# An antibody Fv against 4-hydroxybenzoyl-CoA thioesterase

The target is 4-hydroxybenzoyl-CoA thioesterase, an enzyme that hydrolyses a thioester of coenzyme A. The site of interest spans several strands, which present R67, F83, D95 and E103, and adjoining loops, which contribute R69, P71, D102 and M138. All structures and outcomes here come from computation, and none has been measured.

Target sequence: MTKTFTLKRQVEFNHCDMAGIVFYPRYFEMISSSIERFFADAMEFSWGEMRQTDGGMGTPMGSIDVRFRAPSRLGEWLEFTVFIKRLGTSSATFDLACASNDETRFTGSATVVYANTSTGKSAPWPNSLRSKMSTYLMSPTP

Starting Fv: VH: QVQLQESGAEVMKPGASVKISCKATGYTFALYAMEWMKQRPGGGLEYIGEIDLRNGLTYYNEKFKGKATFTADTSSNTAYMQLSSLTSEDSAVYYCARVAKAGFYWGQGTTLTVSS VL: DIELTQSPATLSVTPGDSVSLSCRASQSLGRFLHWYQQKSHEPPRLLIKYASTLVSGIPSRFSGSGSGTDFTLSINSVETEDFGMYFCGQIHIGLPTFGGGTKLEIK

Modelled complex:
Amino acid sequence: MTKTFTLKRQVEFNHCDMAGIVFYPRYFEMISSSIERFFADAMEFSWGEMRQTDGGMGTPMGSIDVRFRAPSRLGEWLEFTVFIKRLGTSSATFDLACASNDETRFTGSATVVYANTSTGKSAPWPNSLRSKMSTYLMSPTP
Amino acid sequence: QVQLQESGAEVMKPGASVKISCKATGYTFALYAMEWMKQRPGGGLEYIGEIDLRNGLTYYNEKFKGKATFTADTSSNTAYMQLSSLTSEDSAVYYCARVAKAGFYWGQGTTLTVSS
Amino acid sequence: DIELTQSPATLSVTPGDSVSLSCRASQSLGRFLHWYQQKSHEPPRLLIKYASTLVSGIPSRFSGSGSGTDFTLSINSVETEDFGMYFCGQIHIGLPTFGGGTKLEIK
């Protein structure tokens, strides 16, 4: 059975424009935070720990695509759901969903690469990390 | 109450173009995306794409690139879909839609018949 | 794109029968699958959200089950008002996609 990573986040004043509505740069910050929490909490291998690995590893973003469907307003609770759509040797593509009270606010996808951030060279996911990531991979349940 | 009122049924000849309208009431039009769907008789729904009414940006399913074009007039709360170079494969019911809880608010549908 | 395959295409029953409709996804959806009813010349109506949660105002004879790739809509004791088309759909992962439908018709 595929595991699901979900987190909740409240819309605060600093997320909003003057009309009290979340504007797009703040969503990208929330997406980045959601991926960060996935590695820290679900994988137990944070970006901080990656930086201390093999001369400074990280997960730079290769691409991101987002489709906004409805506004989010100050004070609302947003539920972010993260799936792994695809898991490669040195990359992963996440599917991202954001909703509030079951109303979709956006859907999207993001691809990250496991890489040395000083050299820019990619590397295979560590075996233990890849094993944990595979439990979140969107695949048929056995 | 969210309402989406589409334009009436159309009968068109192959090679023509048609523009379907969707007038929105009961919510702030400019804050939501408008979605468009196609349904052939007896078949399932196909997602055509969307227009984000906050900024006018469009997204099209690859199947419909070059076929469908979305526009909108925020002063009249009306979204439009133009279908070009019509063929019999374009005969279907077309819906405009807005996200709702776990689903959509739907227009009543616009039946397009393309016949020679 | 996530492909949803429904079976059977047509289900002929007598009022009072109990039925099950199947939906299979090409990739795991978790519980992110919804069921819709569509009457002739009407837009779809949401019945079941998130695989198993009955929408307010929908009769309790409708139920949903499954997760991952295999989902089932069940109707216990079909009533005459239940005849029509039934679709599964997902709107959360990539672009929205829908199954081809199951027609529930009177025998």

The prefixes H: and L: mark the binder's heavy and light chains, and unprefixed residues belong to the target. Numbering runs sequentially along each chain, without an antibody numbering scheme. Each mutant makes one swap in the incumbent, the best design so far, and is compared with it.

## The edge of CDR-H1 and the light-chain loops

The predicted effect of H:L31E on binding is strongly detrimental. The leucine in CDR-H1 rests against I21 and P71, whereas with glutamate the complex cannot be modelled with confidence. These nonpolar neighbours offer nothing to offset the cost of stripping water from a carboxylate, which may explain the loss.

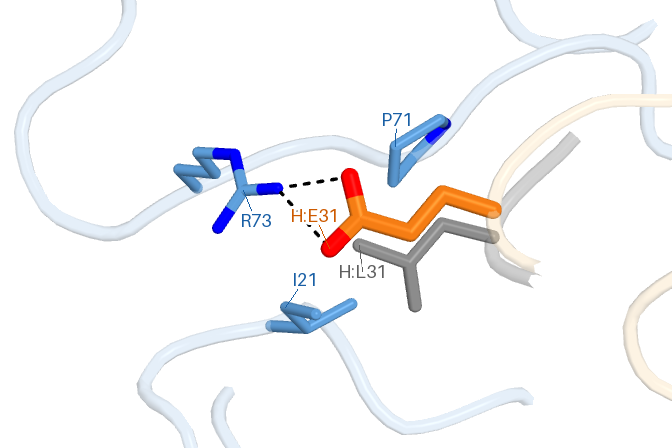
H:L31E beside I21, P71 and R73, with the old side chain in gray, the new one in orange and target residues in blue. Each close-up shows one of several predicted models, with close polar atoms joined by dashes; the discussion ignores those that don't recur across predictions.

The L:G94Q mutant, modelled with the target, is seemingly a much stronger binder. Glycine in CDR-L3 only grazes T107, but glutamine forms a hydrogen bond with D95. In CDR-L1, L:S28 also gains a backbone hydrogen bond with M138. A flexible amide plausibly supplies the reach and the donor group that the aspartate needs. This mutant becomes the incumbent.

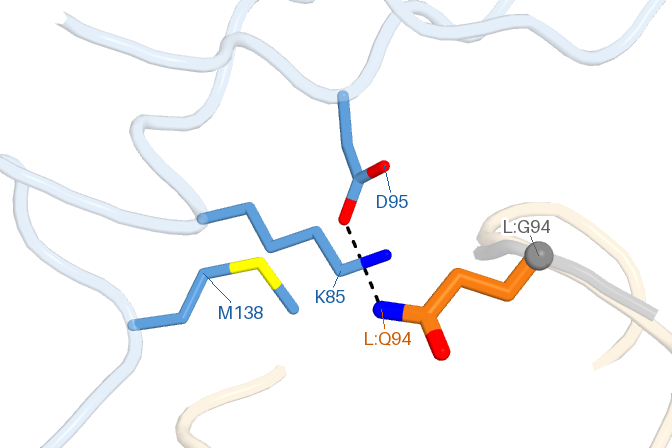
L:G94Q with K85, D95 and M138.

For L:G30D, the expected effect on affinity is beneficial. This CDR-L1 glycine scarcely meets T4, while aspartate lies against the threonine and hydrogen-bonds to it. A short polar side chain seems well matched to a nearby hydroxyl group. The swap joins L:G94Q in the incumbent.

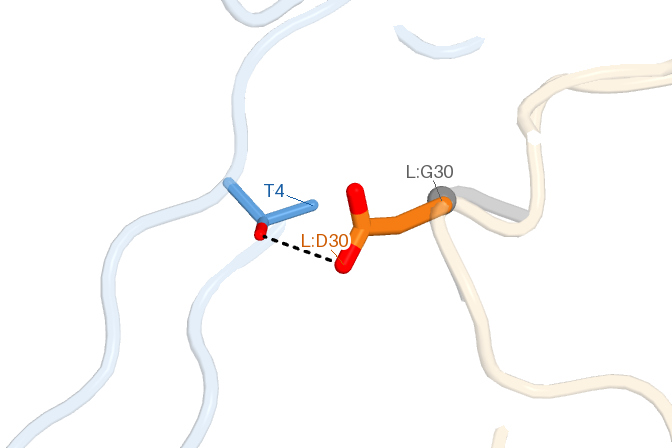
L:G30D next to T4.

## Side-chain size in the contact loops

Carrying H:V99K, the modelled complex appears far less stable than the incumbent. The CDR-H3 valine sits against R69 and E103, and the lysine mutant yields no reliable pose. Although lysine could in principle pair with E103, it is much longer than valine and brings positive charge close to R69, so crowding or repulsion may be responsible.

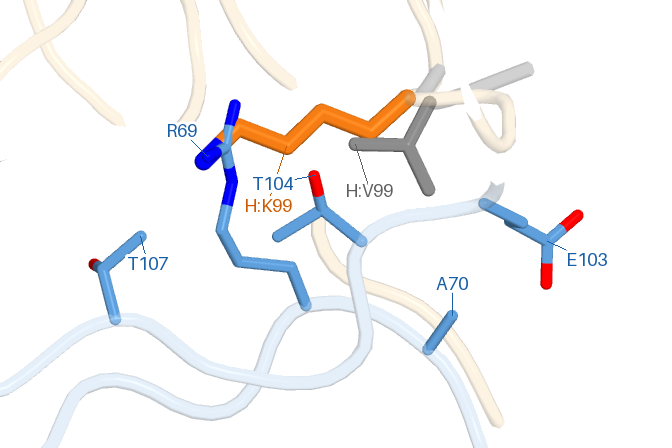
H:V99K laid onto the earlier design's pose, among R69, A70, E103, T104 and T107.

The computed binding verdict on L:H92W is unfavorable. Histidine in CDR-L3 hydrogen-bonds to T104, and tryptophan trades this for packing against T81, F83 and A97. Meanwhile, L:S28 loses its hold on M138, and L:R31 its salt bridge with E79. The larger ring probably disturbs the neighbouring loop at a cost that its new packing does not repay.

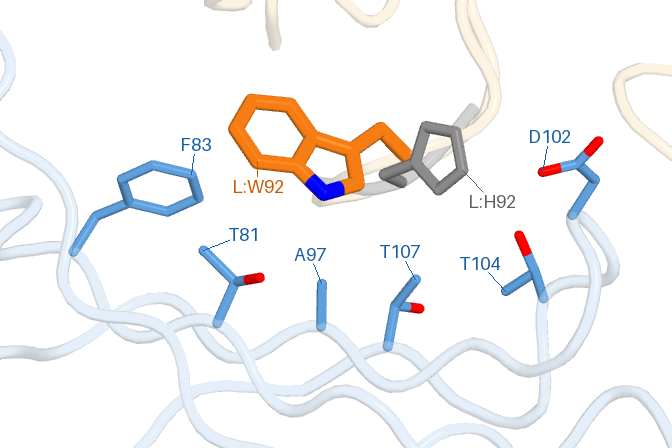
L:H92W with T81, F83, A97, D102, T104 and T107.

The effect of H:Y32W on binding is predicted to be severely detrimental. Tyrosine in CDR-H1 lies on A70 and P71, but no dependable complex emerges with tryptophan. Aromatic rings generally stack well on proline, so the difficulty may be the size or shape of the indole, though there are no contacts to confirm this.

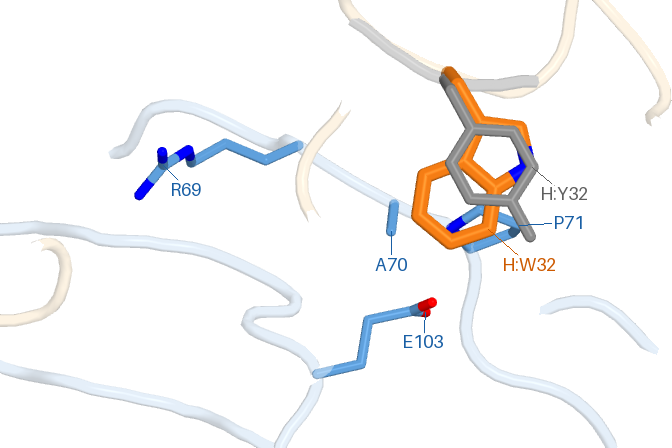
H:Y32W laid onto the earlier design's pose, near R69, A70, P71 and E103.

## Around E79, E103 and R69

In the model, L:R31E is seemingly a weaker binder. The CDR-L1 arginine forms a salt bridge with E79, whereas glutamate finds no lasting partner, and the L:H92 hydrogen bond to T104 also disappears. Reversing the charge puts an acid near an acid, which may unsettle this side of the interface.

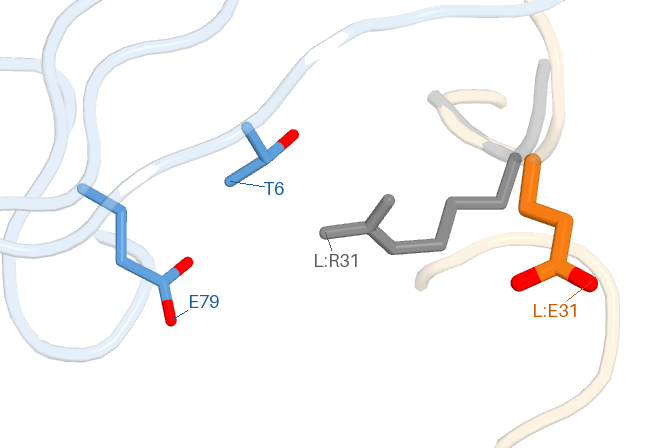
L:R31E near T6 and E79.

For H:R98L, the expected effect on affinity is sharply detrimental. Arginine in CDR-H3 pairs with E103, while leucine makes no stable contact and the pose shifts. H:V99 leaves E103, H:K101 leaves D102, and H:A102 loses its backbone hydrogen bond with D102. This spread of losses suggests that the arginine anchors CDR-H3 against the acidic segment.

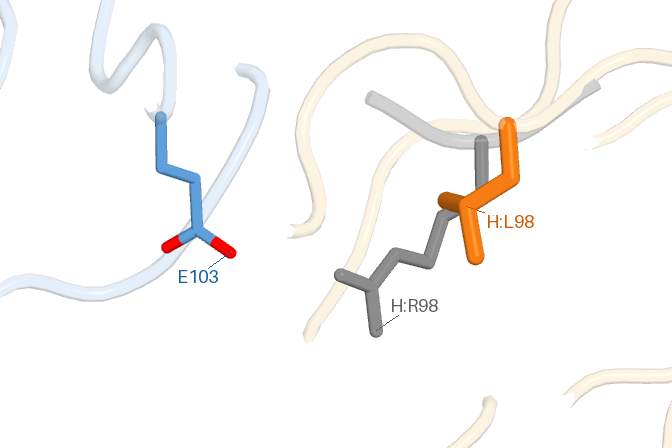
H:R98L beside E103.

With H:F104Y, the computed complex appears more stable than the incumbent. Phenylalanine in CDR-H3 hardly reaches R69, but tyrosine hydrogen-bonds to it. Elsewhere, L:H92 gains a backbone hydrogen bond to T107 and L:Q94 settles against K85, although H:V99 loses touch with E103. The added hydroxyl probably helps by giving the arginine an acceptor while preserving the ring. The incumbent now carries this swap alongside L:G94Q/L:G30D.

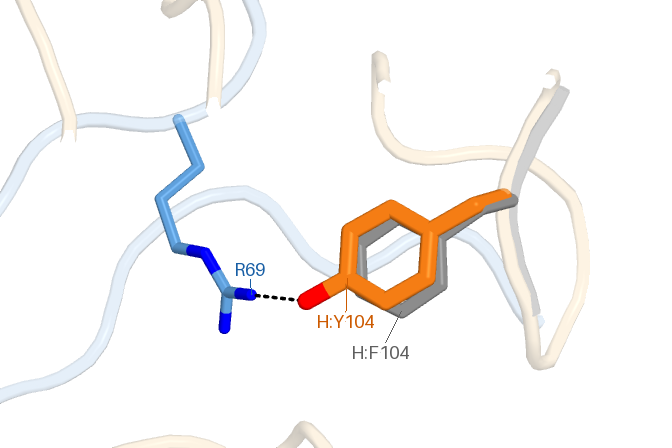
H:F104Y next to R69.

For H:E35G, the predicted verdict on binding is highly unfavorable. The CDR-H1 glutamate forms a salt bridge with R69, and the glycine mutant cannot be placed confidently on the target. The swap removes a countercharge from an arginine that several binder residues surround, and it may also leave a cavity or loosen the backbone.

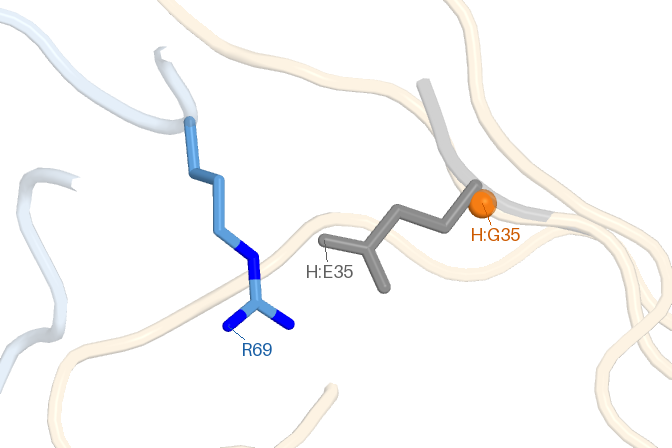
H:E35G laid onto the earlier design's pose, with R69.

The modelled effect of L:R31K on binding is neutral, and the incumbent stays. Lysine does not maintain the salt bridge with E79 or any other steady target contact, so that bridge appears dispensable. The earlier penalty for glutamate here more likely reflects its negative charge or the accompanying loss of the L:H92 hydrogen bond.

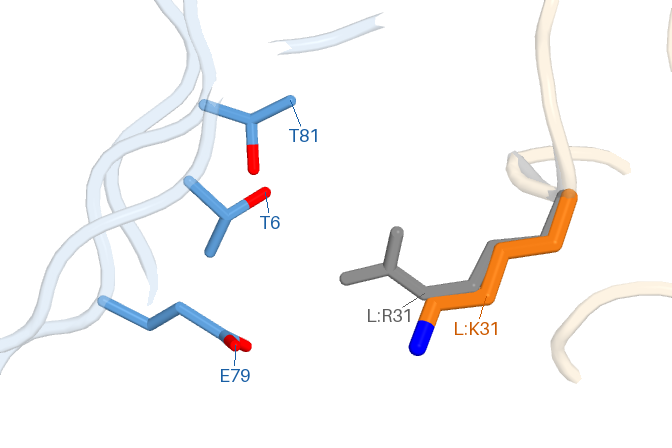
L:R31K near T6, E79 and T81.

## The light chain on the strands and terminal segments

Modelled with the target, L:F32S is seemingly a weaker binder. Phenylalanine in CDR-L1 covers T81 and F83, and the small serine keeps no regular contact. The links from L:R31 to E79 and from L:H92 to T104 are lost too. H:V99 gains packing on T104 and L:D30 regains a hydrogen bond to T4, but these apparently cannot replace a ring that fills this nonpolar patch and may brace its neighbours.

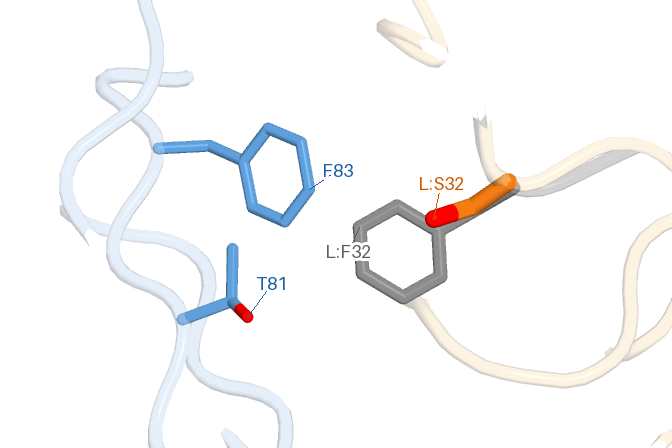
L:F32S with T81 and F83.

For L:S28L, no appreciable effect on affinity is expected, and the swap is not retained. Serine in CDR-L1 touches T2 and M138, while leucine touches T2 and P140. Both form the backbone hydrogen bond with M138. Because that bond needs no particular side chain, exchanging one packing partner for another plausibly matters little.

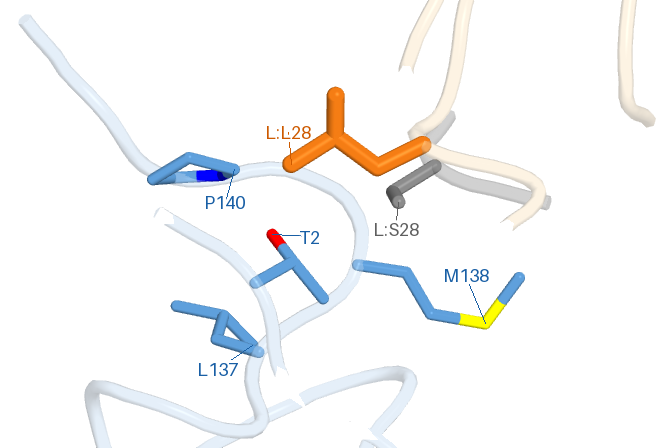
L:S28L among T2, L137, M138 and P140.

Carrying L:Q94Y, the predicted complex appears much less stable than the incumbent. Tyrosine preserves the glutamine's backbone hydrogen bond to R67 and its packing on K85 and D95, but not the hydrogen bond to D95. L:H92 also loses its bonds to T104 and T107, despite a new one elsewhere between L:Y50 and D102. Since both glycine and tyrosine fare far worse than glutamine, filling the space seems insufficient without a well-placed donor, and the rigid ring may also distort CDR-L3.

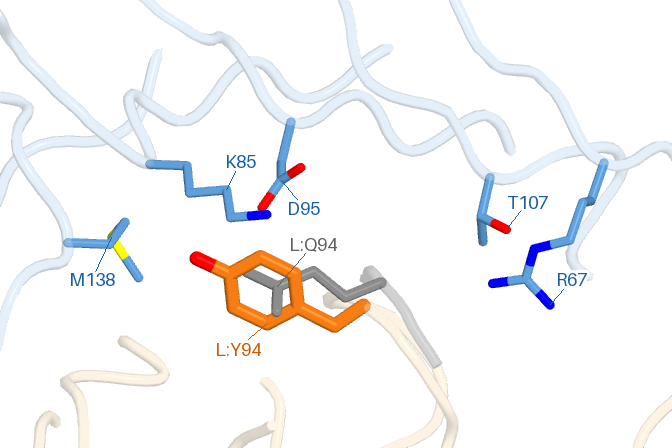
L:Q94Y with R67, K85, D95, T107 and M138.

## The assembled interface

The best design overall is L:G94Q/L:G30D/H:F104Y. It is predicted to bind far better than the starting Fv, and its interface is modelled with confidence. In this model L:D30 rests on T4 without the hydrogen bond, so that bond is a less certain explanation for its benefit.

Final Fv: VH: QVQLQESGAEVMKPGASVKISCKATGYTFALYAMEWMKQRPGGGLEYIGEIDLRNGLTYYNEKFKGKATFTADTSSNTAYMQLSSLTSEDSAVYYCARVAKAGYYWGQGTTLTVSS VL: DIELTQSPATLSVTPGDSVSLSCRASQSLDRFLHWYQQKSHEPPRLLIKYASTLVSGIPSRFSGSGSGTDFTLSINSVETEDFGMYFCGQIHIQLPTFGGGTKLEIK

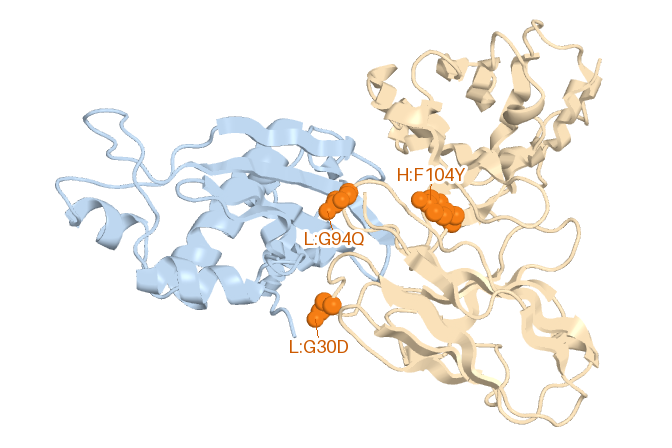
The whole final complex, with the target in pale blue, the binder in pale orange and the side chains that differ from the start as orange spheres.

The predictions favor a heavy chain that complements the target's charges. R69 is best served by an acid at H:35, a tyrosine hydroxyl at H:104 and a compact, uncharged neighbour at H:99, while E103 calls for arginine at H:98. The nonpolar patch of I21, A70 and P71 suits leucine at H:31 and tyrosine at H:32.

On the light chain, they favor glutamine at L:94 to bond with D95, histidine at L:92 to bond with T104, phenylalanine at L:32 over T81 and F83, and aspartate at L:30 beside T4. There is some latitude at L:28, which accepts serine or leucine, and at L:31, which accepts arginine or lysine.

The models argue against removing the charged partners of R69 and E103, placing an acid at H:31 or L:31, putting lysine at H:99, and shrinking L:32 to serine. They also disfavor bulkier rings at H:32, L:92 and L:94. The predicted gains all come where a residue that scarcely reaches the target is replaced by one able to meet a nearby polar group.